The target is the glucose-specific IIA component of the PTS system from Mycobacteriaceae.

Target sequence: MTTEVLAPVPGRAVALSEVPDPVFAQGMVGHGAAIDPPHAVVEALAPVSGTLLKLMPHAYIVLTPAKVGVLVHLGLDTVALNGEGFTTHATQGQQVAAGQLIITYDVPAVVAKGLNPVVPVVIMDEREPGRITQRADGEIASGAELFVATE

Starting binder sequence: RTAKEQIELPIRRLAPIVEVSRDESIVELAIAYIRQFAENVTDDEEIIADAKRQADEERERFRAKMRALQ

Here is the predicted structure of the unmutated complex.
């Protein structure tokens, strides 16, 4: 089984290990990649099709029909903003298609608060780091393939 | 792997997240995943209930840690 994970935001794709938060960088949540977005308002998309298992103003999990959980986390420590800088466009429990708009992410607002706007994108199951392949590096558009996960 | 073995790993991964993170949303996201994952890998209600109980215990440990840091 393979899961193609699309870039939920545009920007510069980087290794997850480069994220300056050990919870993400050390794969404690899961493995995947990250995107350093442009400092402009961006539309954060569903990275896979499935059920919107969890929706917070700054983060969401989509659960695929194969029961693979994919977390998109908009910025680091952004829970502290209590939703400021984020507008949701979907409902928890909703079926979503890959590429569907989930959150409008005001990157400049996050940066103005002194927070890092980087976007970790991780598979939340027991996957080993070697099961992440075809990881993009450098310039990436929203909806382009960010990485592939295999079981 | 048995269902119990499949569920045990994400539960074990939750404890170090609770120790390291100050971000309640990351903890809640991990817990939401564990609860859904358990229901999807087995119909054994005792295994599901135990997974949810362990996740809830870690949530309370995180909240106690955060209260102590205030």
């Amino acid at each position: 089984m393979t899961t193609e994970v699309l870039a939920p935001v545009p920007g510069r794709a980087v290794a997850l290990s480069e994220v300056p938060d050990p919870v993400f960088a050390q794969g404690m949540v899961g493995h995947g990649a990250a995107i350093d977005p442009p400092h402009a308002v961006v539309e954060a998309l569903a990275p896979v099709s499935g059920t919107l298992l969890k929706l917070m103003p700054h983060a969401y999990i989509v659960l695929t029909p194969a029961k693979v959980g994919v977390l998109v986390h908009l910025g680091l420590d952004t829970v502290a903003l209590n939703g400021e800088g984020f507008t949701t466009h979907a409902t928890q429990g909703q079926q979503v298609a890959a590429g569907q708009l989930i959150i409008t992410y005001d990157v400049p607002a996050v940066v103005a608060k002194g927070l890092n706007p980087v976007v970790p994108v991780v598979i939340m199951d027991e996957r080993e780091p070697g099961r992440i392949t075809q990881r993009a590096d450098g310039e990436i558009a929203s909806g382009a393939e960010l990485f592939v996960a295999t079981e | 792997r048995t269902a119990k073995e499949q569920i045990e790993l994400p539960i074990r991964r939750l404890a170090p997240i609770v120790e390291v993170s100050r971000d309640e949303s990351i903890v809640e996201l991990a817990i939401a995943y564990i609860r859904q994952f358990a229901e999807n890998v087995t119909d054994d209600e005792e295994i599901i209930a135990d997974a949810k109980r362990q996740a809830d215990e870690e949530r309370e440990r995180f909240r106690a840690k955060m209260r102590a840091l205030q």

The structures here are computed rather than measured, so every effect on binding is a prediction.

Q: Ile26Gly/Ala32Ser: keep or toss?

A: Toss; predicted binding is far worse. In the starting design, our baseline, the binder's second helix rests Ile26 on the target's Val23 and Phe24, and Ala32 on its Lys54. The variant has no reliable pose. Glycine removes a hydrophobic side chain, and both new residues favor helices less, so either could be responsible.

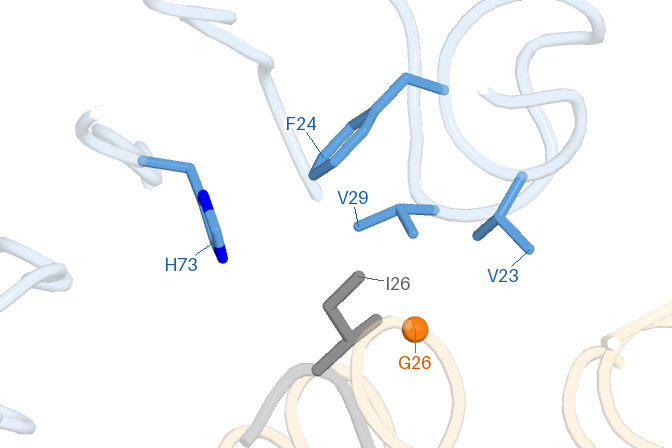
Ile26Gly near the target's Val23, Phe24, Val29 and His73, with the old side chain gray, the new residue orange and the target's residues blue. Only one of the repeated predictions is pictured each time, with dashes for its possible hydrogen bonds; a bond that most other predictions lack is treated as absent in the text.

Q: If the binder carried Leu29Asp, would its predicted binding get stronger?

A: No, it would weaken sharply. Leu29, on the second helix, lies against the target's Lys54, Met56, Ile61 and Leu71. With aspartate, the pose shifts: the new residue forms a salt bridge with the target's Arg127, and the binder's Ser25 loses its hold on the target's Met56 and His58. A charge is probably unwelcome on this largely hydrophobic patch.

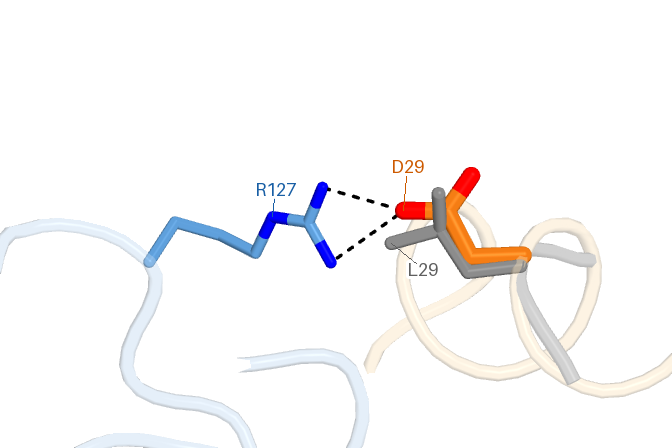
Leu29Asp and the target's Arg127, with the old binder laid onto the new pose.

Q: Would Ile17Met make the binder better?

A: Probably not; it looks worse. From the first helix, Ile17 touches both Met28 and Val29 in a target loop, whereas methionine keeps only Val29. Both side chains are hydrophobic, so the branched shape of isoleucine may be what matters.

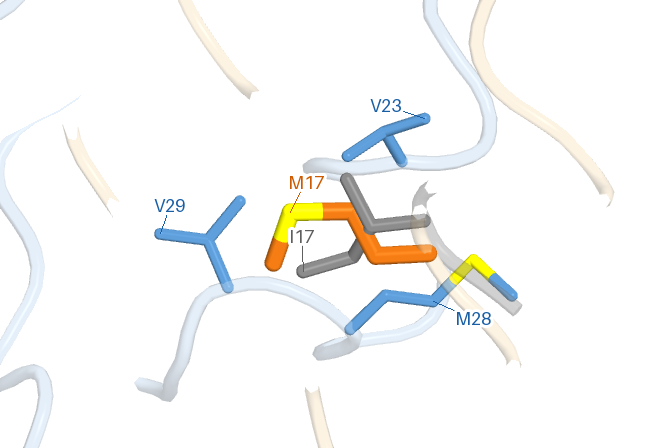
Ile17Met beside the target's Val23, Met28 and Val29.

Q: Is the Glu28Phe/Asn40Pro variant a weaker or stronger partner for the target?

A: Much weaker, the prediction suggests. On the second helix, Glu28 leans on the target's Met56 and Asn40 on its Lys67. Phenylalanine only grazes Met56, and proline makes no lasting contact. Proline also lacks the backbone NH that helical hydrogen bonding needs, although its effect cannot be separated from that of phenylalanine.

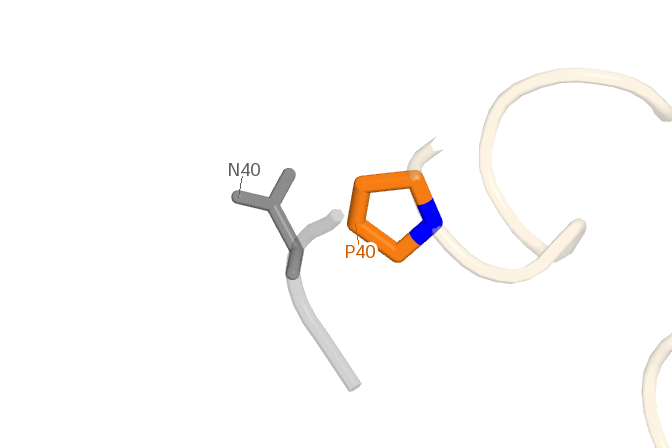
Asn40Pro, with the old binder laid onto the new pose and no target residue near enough to draw.

Q: Would you expect Ile26Tyr/Tyr33Phe to help this binder engage the target?

A: No, it should hinder engagement. Tyr26 keeps the target's Val23 and Phe24, adds His73 and hydrogen-bonds to Asp21. Further along the second helix, Tyr33 meets the target's Met124 and Asp125, while phenylalanine meets Met124 and Gly69. These contacts do not explain the decline. Crowding at position 26 and the missing hydroxyl at 33 are both candidates.

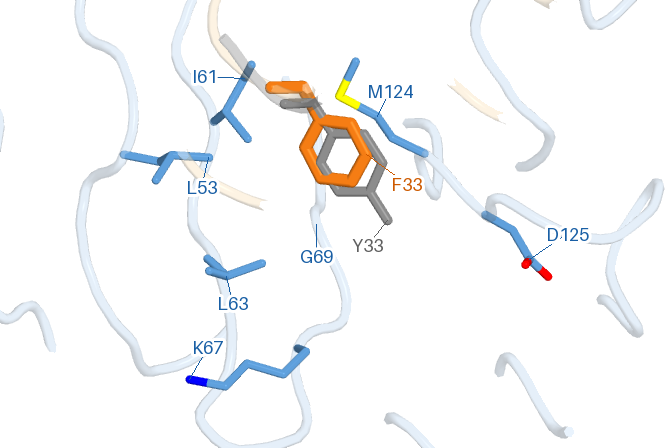
Tyr33Phe among target residues including Gly69, Met124 and Asp125.

Q: True or false: Ile26Phe/Leu29Ser would cost the binder some of its predicted binding.

A: True, and the predicted loss is large. No dependable pose emerges. Phenylalanine puts a bulky ring against the target's Val23 and Phe24, while serine is small and polar for a site lined by its Met56, Ile61 and Leu71. Losing the leucine could be enough, given Leu29Asp, but this design cannot assign the blame.

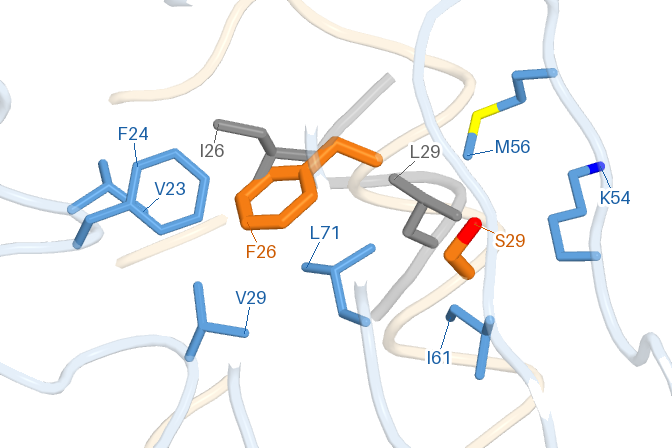
Ile26Phe/Leu29Ser with target residues including Val23, Phe24, Met56, Ile61 and Leu71.

Q: Pro16Leu: keep or toss?

A: Keep; predicted binding improves greatly, and this becomes the baseline. Pro16, in the first helix, hardly reaches the target's Met28, whereas leucine settles against it. Elsewhere, the binder's Arg13 trades a hydrogen bond to the backbone of the target's Asp125 for one to His31 and a salt bridge with Glu126. The binder's Phe37 also reaches the target's Arg127. Leucine plausibly offers both better hydrophobic contact and a more regular helix.

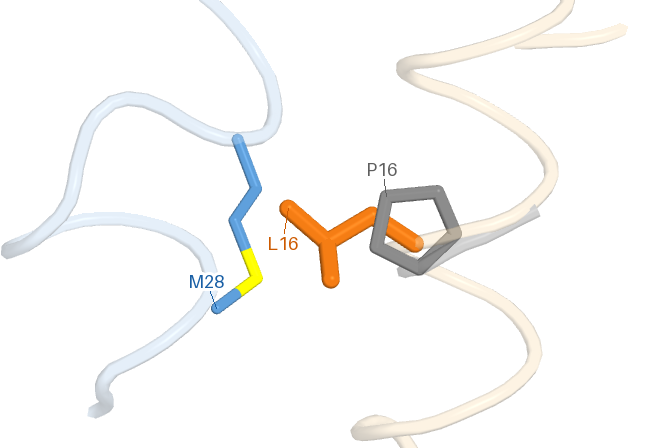
Pro16Leu next to the target's Met28.

Q: If the binder carried Ile17Tyr/Ser21Met, would its predicted binding get stronger?

A: No, it would be much weaker. Tyrosine retains contact with the target's Met28 and Val29 and hydrogen-bonds to their backbone. In the binder's connecting loop, Met21 lies on the target's Val23, which serine merely brushed. However, the binder's Val20 loses its own contact with Val23, so the larger side chains may be displacing a good fit.

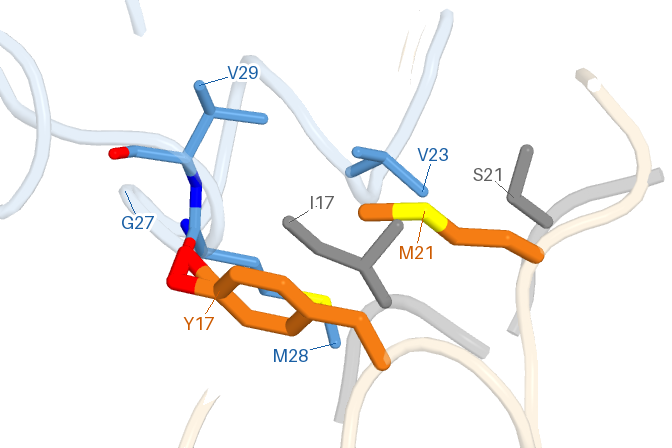
Ile17Tyr/Ser21Met beside the target's Val23, Gly27, Met28 and Val29.

Q: Would Leu29Val make the binder better?

A: Probably not; it looks worse. In this baseline, Leu29 reaches the target's Lys54, Met56, Ala59, Ile61 and Leu71. Valine, one carbon smaller, keeps only Ile61 and Leu71. The site seems to need reach as well as hydrophobicity.

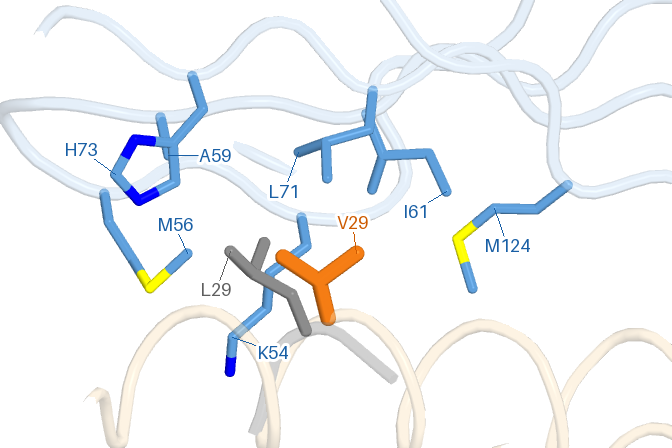
Leu29Val with target residues including Lys54, Met56, Ala59, Ile61 and Leu71.

Q: Is the Leu9Ala/Tyr33Thr variant a weaker or stronger partner for the target?

A: Far weaker, by prediction. Leu9, on the first helix, rests against the target's Glu126, and alanine loses that contact. Tyr33 here covers the target's Gly69 and Met124 and hydrogen-bonds to the Met124 backbone. Threonine still touches Met124 and bonds to Glu126 instead, but gives up Gly69. Shrinking both side chains likely leaves too little surface in contact.

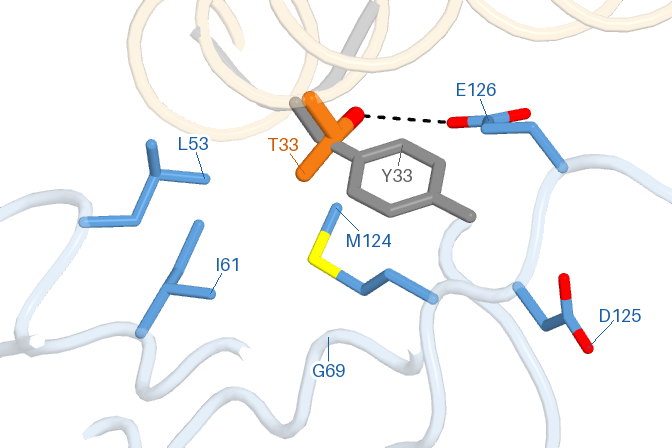
Tyr33Thr near target residues including Gly69, Met124 and Glu126.

Q: Would you expect Arg13Tyr/Asn40Gln to help this binder engage the target?

A: No, it should hinder engagement severely. Tyrosine lies against the target's Met28 and Arg127, giving up the arginine's salt bridge with Glu126 and hydrogen bond to His31. Glutamine touches the target's Lys67, as asparagine does. The lost charge pair is the likelier cause, though neither substitution is tested alone.

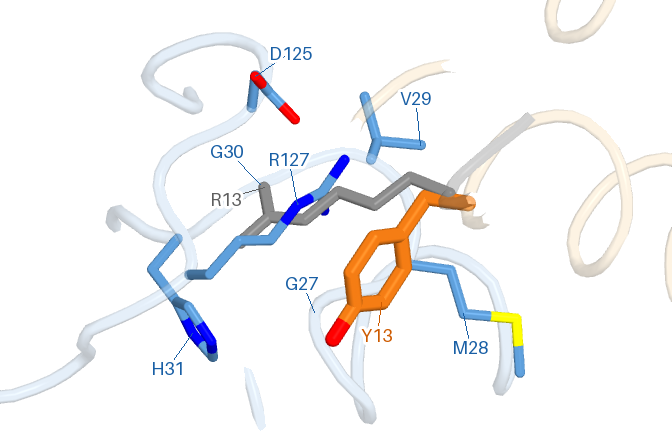
Arg13Tyr with target residues including Met28, His31 and Arg127.

Q: True or false: Leu9Met would cost the binder some of its predicted binding.

A: False; predicted binding is about the same, and the baseline keeps leucine. Methionine only skims the target's Glu126, and the binder's Arg13 loses its hydrogen bond to the target's His31. Apparently neither that bond nor snug packing at position 9 is essential.

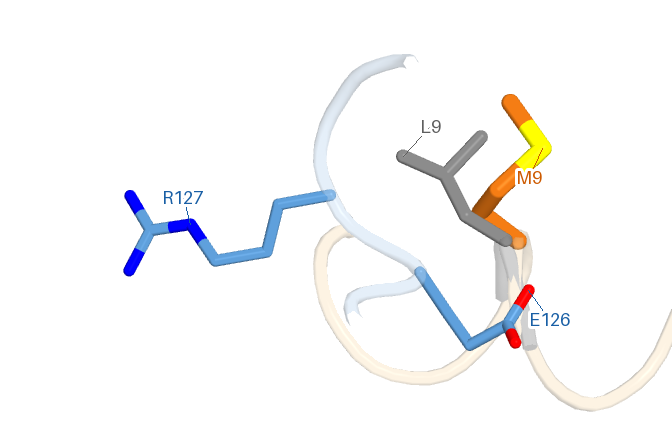
Leu9Met near the target's Glu126 and Arg127.

Q: Arg1Met/Asn40Asp: keep or toss?

A: Keep; predicted binding improves, and both substitutions join the baseline. Aspartate preserves the contact with the target's Lys67 and adds a salt bridge, with almost no change in size. At the binder's N-terminus, Arg1 only just touches the target's Arg127, and methionine has no persistent contact. The new charge pair is an appealing explanation, but removing a positive charge near Arg127 could also contribute.

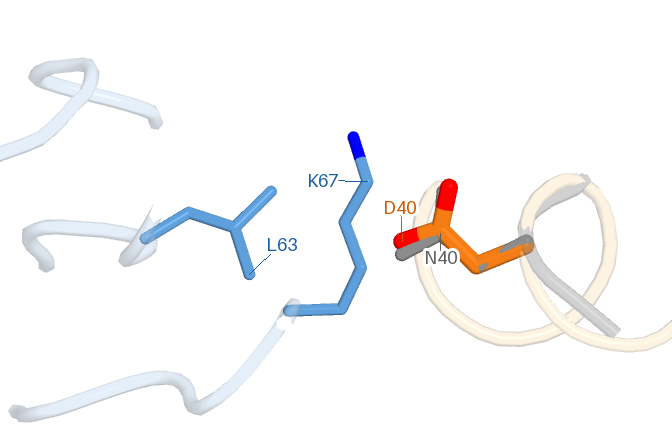
Asn40Asp beside the target's Leu63 and Lys67.

Q: If the binder carried Tyr33Trp, would its predicted binding get stronger?

A: No, it would stay about the same, so tyrosine remains. Tryptophan gives up the hydrogen bond to the backbone of the target's Met124 but spreads across Leu63, Gly69, Met124 and Asp125. The binder's Arg13 also gains a salt bridge with that aspartate. The added contacts may simply offset the lost bond.

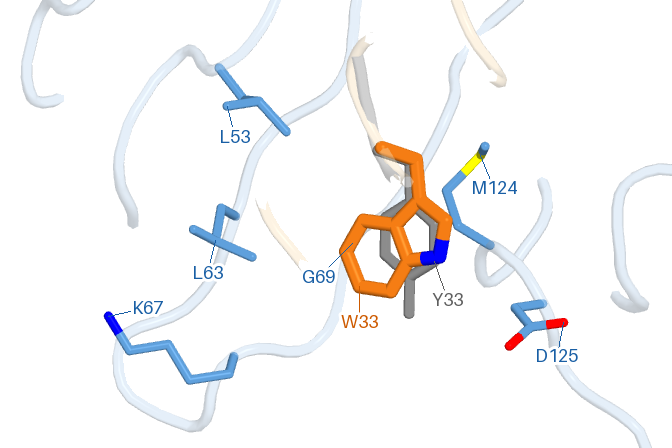
Tyr33Trp among target residues including Leu63, Gly69, Met124 and Asp125.

Q: Would Ser25Trp/Ala32Gln make the binder better?

A: Probably not; it looks far worse. Ser25, early in the second helix, fits against the target's Met56 and Val79 and hydrogen-bonds to His58, while Ala32 sits against its Lys54. The variant cannot be placed on the target with confidence. One or both positions may lack room for a large side chain.

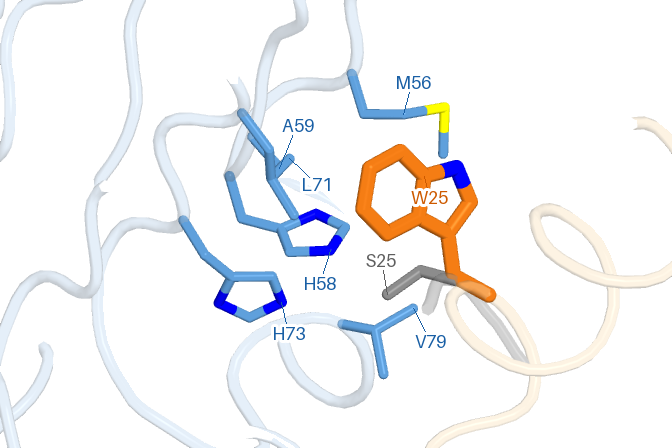
Ser25Trp with target residues including Met56, His58 and Val79.

Q: Is the Pro10Asn/Leu29Tyr variant a weaker or stronger partner for the target?

A: Much weaker, according to the prediction. In the first helix, Pro10 touches the target's Glu126, whereas asparagine hydrogen-bonds to Asp125. Tyr29 bonds to the target's His58 and His73 but loses Lys54 and Ile61, and the binder's Tyr33 loses its bond to the target's Met124. The new hydrogen bonds may not repay the disturbed packing, though either substitution could contribute.

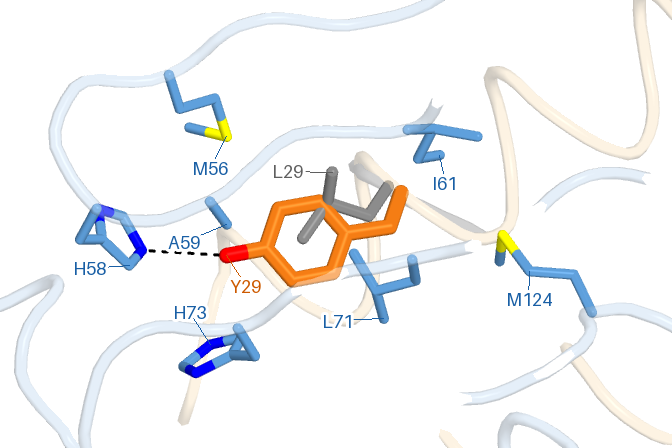
Leu29Tyr among target residues including Met56, His58, Ile61 and His73.

Q: Would you expect Asp23Lys/Leu29Arg to help this binder engage the target?

A: No, it should hinder engagement badly. Asp23, in the connecting loop, touches the target's Val79 and lies near its like-charged Asp77, so lysine might seem attractive. But arginine brings a charge to the hydrophobic site of Leu29, and no convincing pose results. Arginine is the natural suspect, leaving the value of lysine alone unknown.

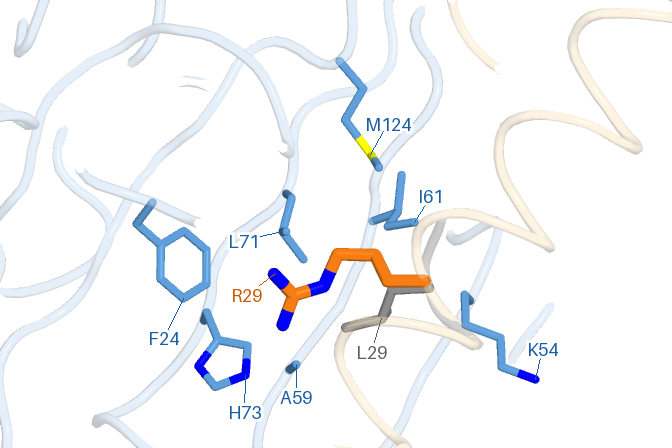
Leu29Arg laid onto the baseline's pose, near target residues including Lys54, Ile61 and Leu71.

The best design overall carries Arg1Met/Pro16Leu/Asn40Asp. It is predicted to bind far better than the starting design, with a confidently modelled interface.

Final binder sequence: MTAKEQIELPIRRLALIVEVSRDESIVELAIAYIRQFAEDVTDDEEIIADAKRQADEERERFRAKMRALQ

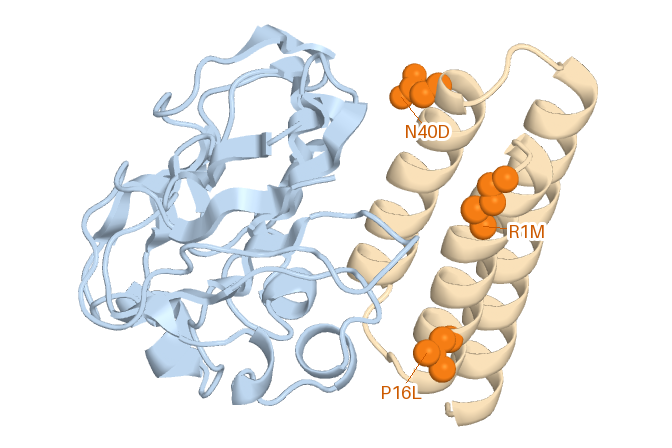
The final complex, with the target pale blue, the binder pale orange and the side chains that differ from the start as orange spheres.

What, then, does this target want? The predictions favor a hydrophobic center with well-placed charges around it. Leucine at binder position 29 fills the patch formed by the target's Met56, Ala59, Ile61 and Leu71, and every design replacing it fares worse. The binder's Leu16, Ile17, Val20 and Ile26 cover the target's Val23, Phe24, Met28 and Val29, with leucine strongly preferred to proline at 16 and isoleucine to methionine at 17. Position 33 accepts tyrosine or tryptophan against the target's Met124.

On the evidence of paired substitutions, the predictions also favor arginine at binder position 13 facing the target's Glu126, aspartate at 40 facing its Lys67, and small residues at 25 and 32. They argue against charging or shortening position 29 and, more tentatively, against glycine or aromatic rings at 26, proline at 40, and trading a close hydrophobic fit for extra hydrogen bonds.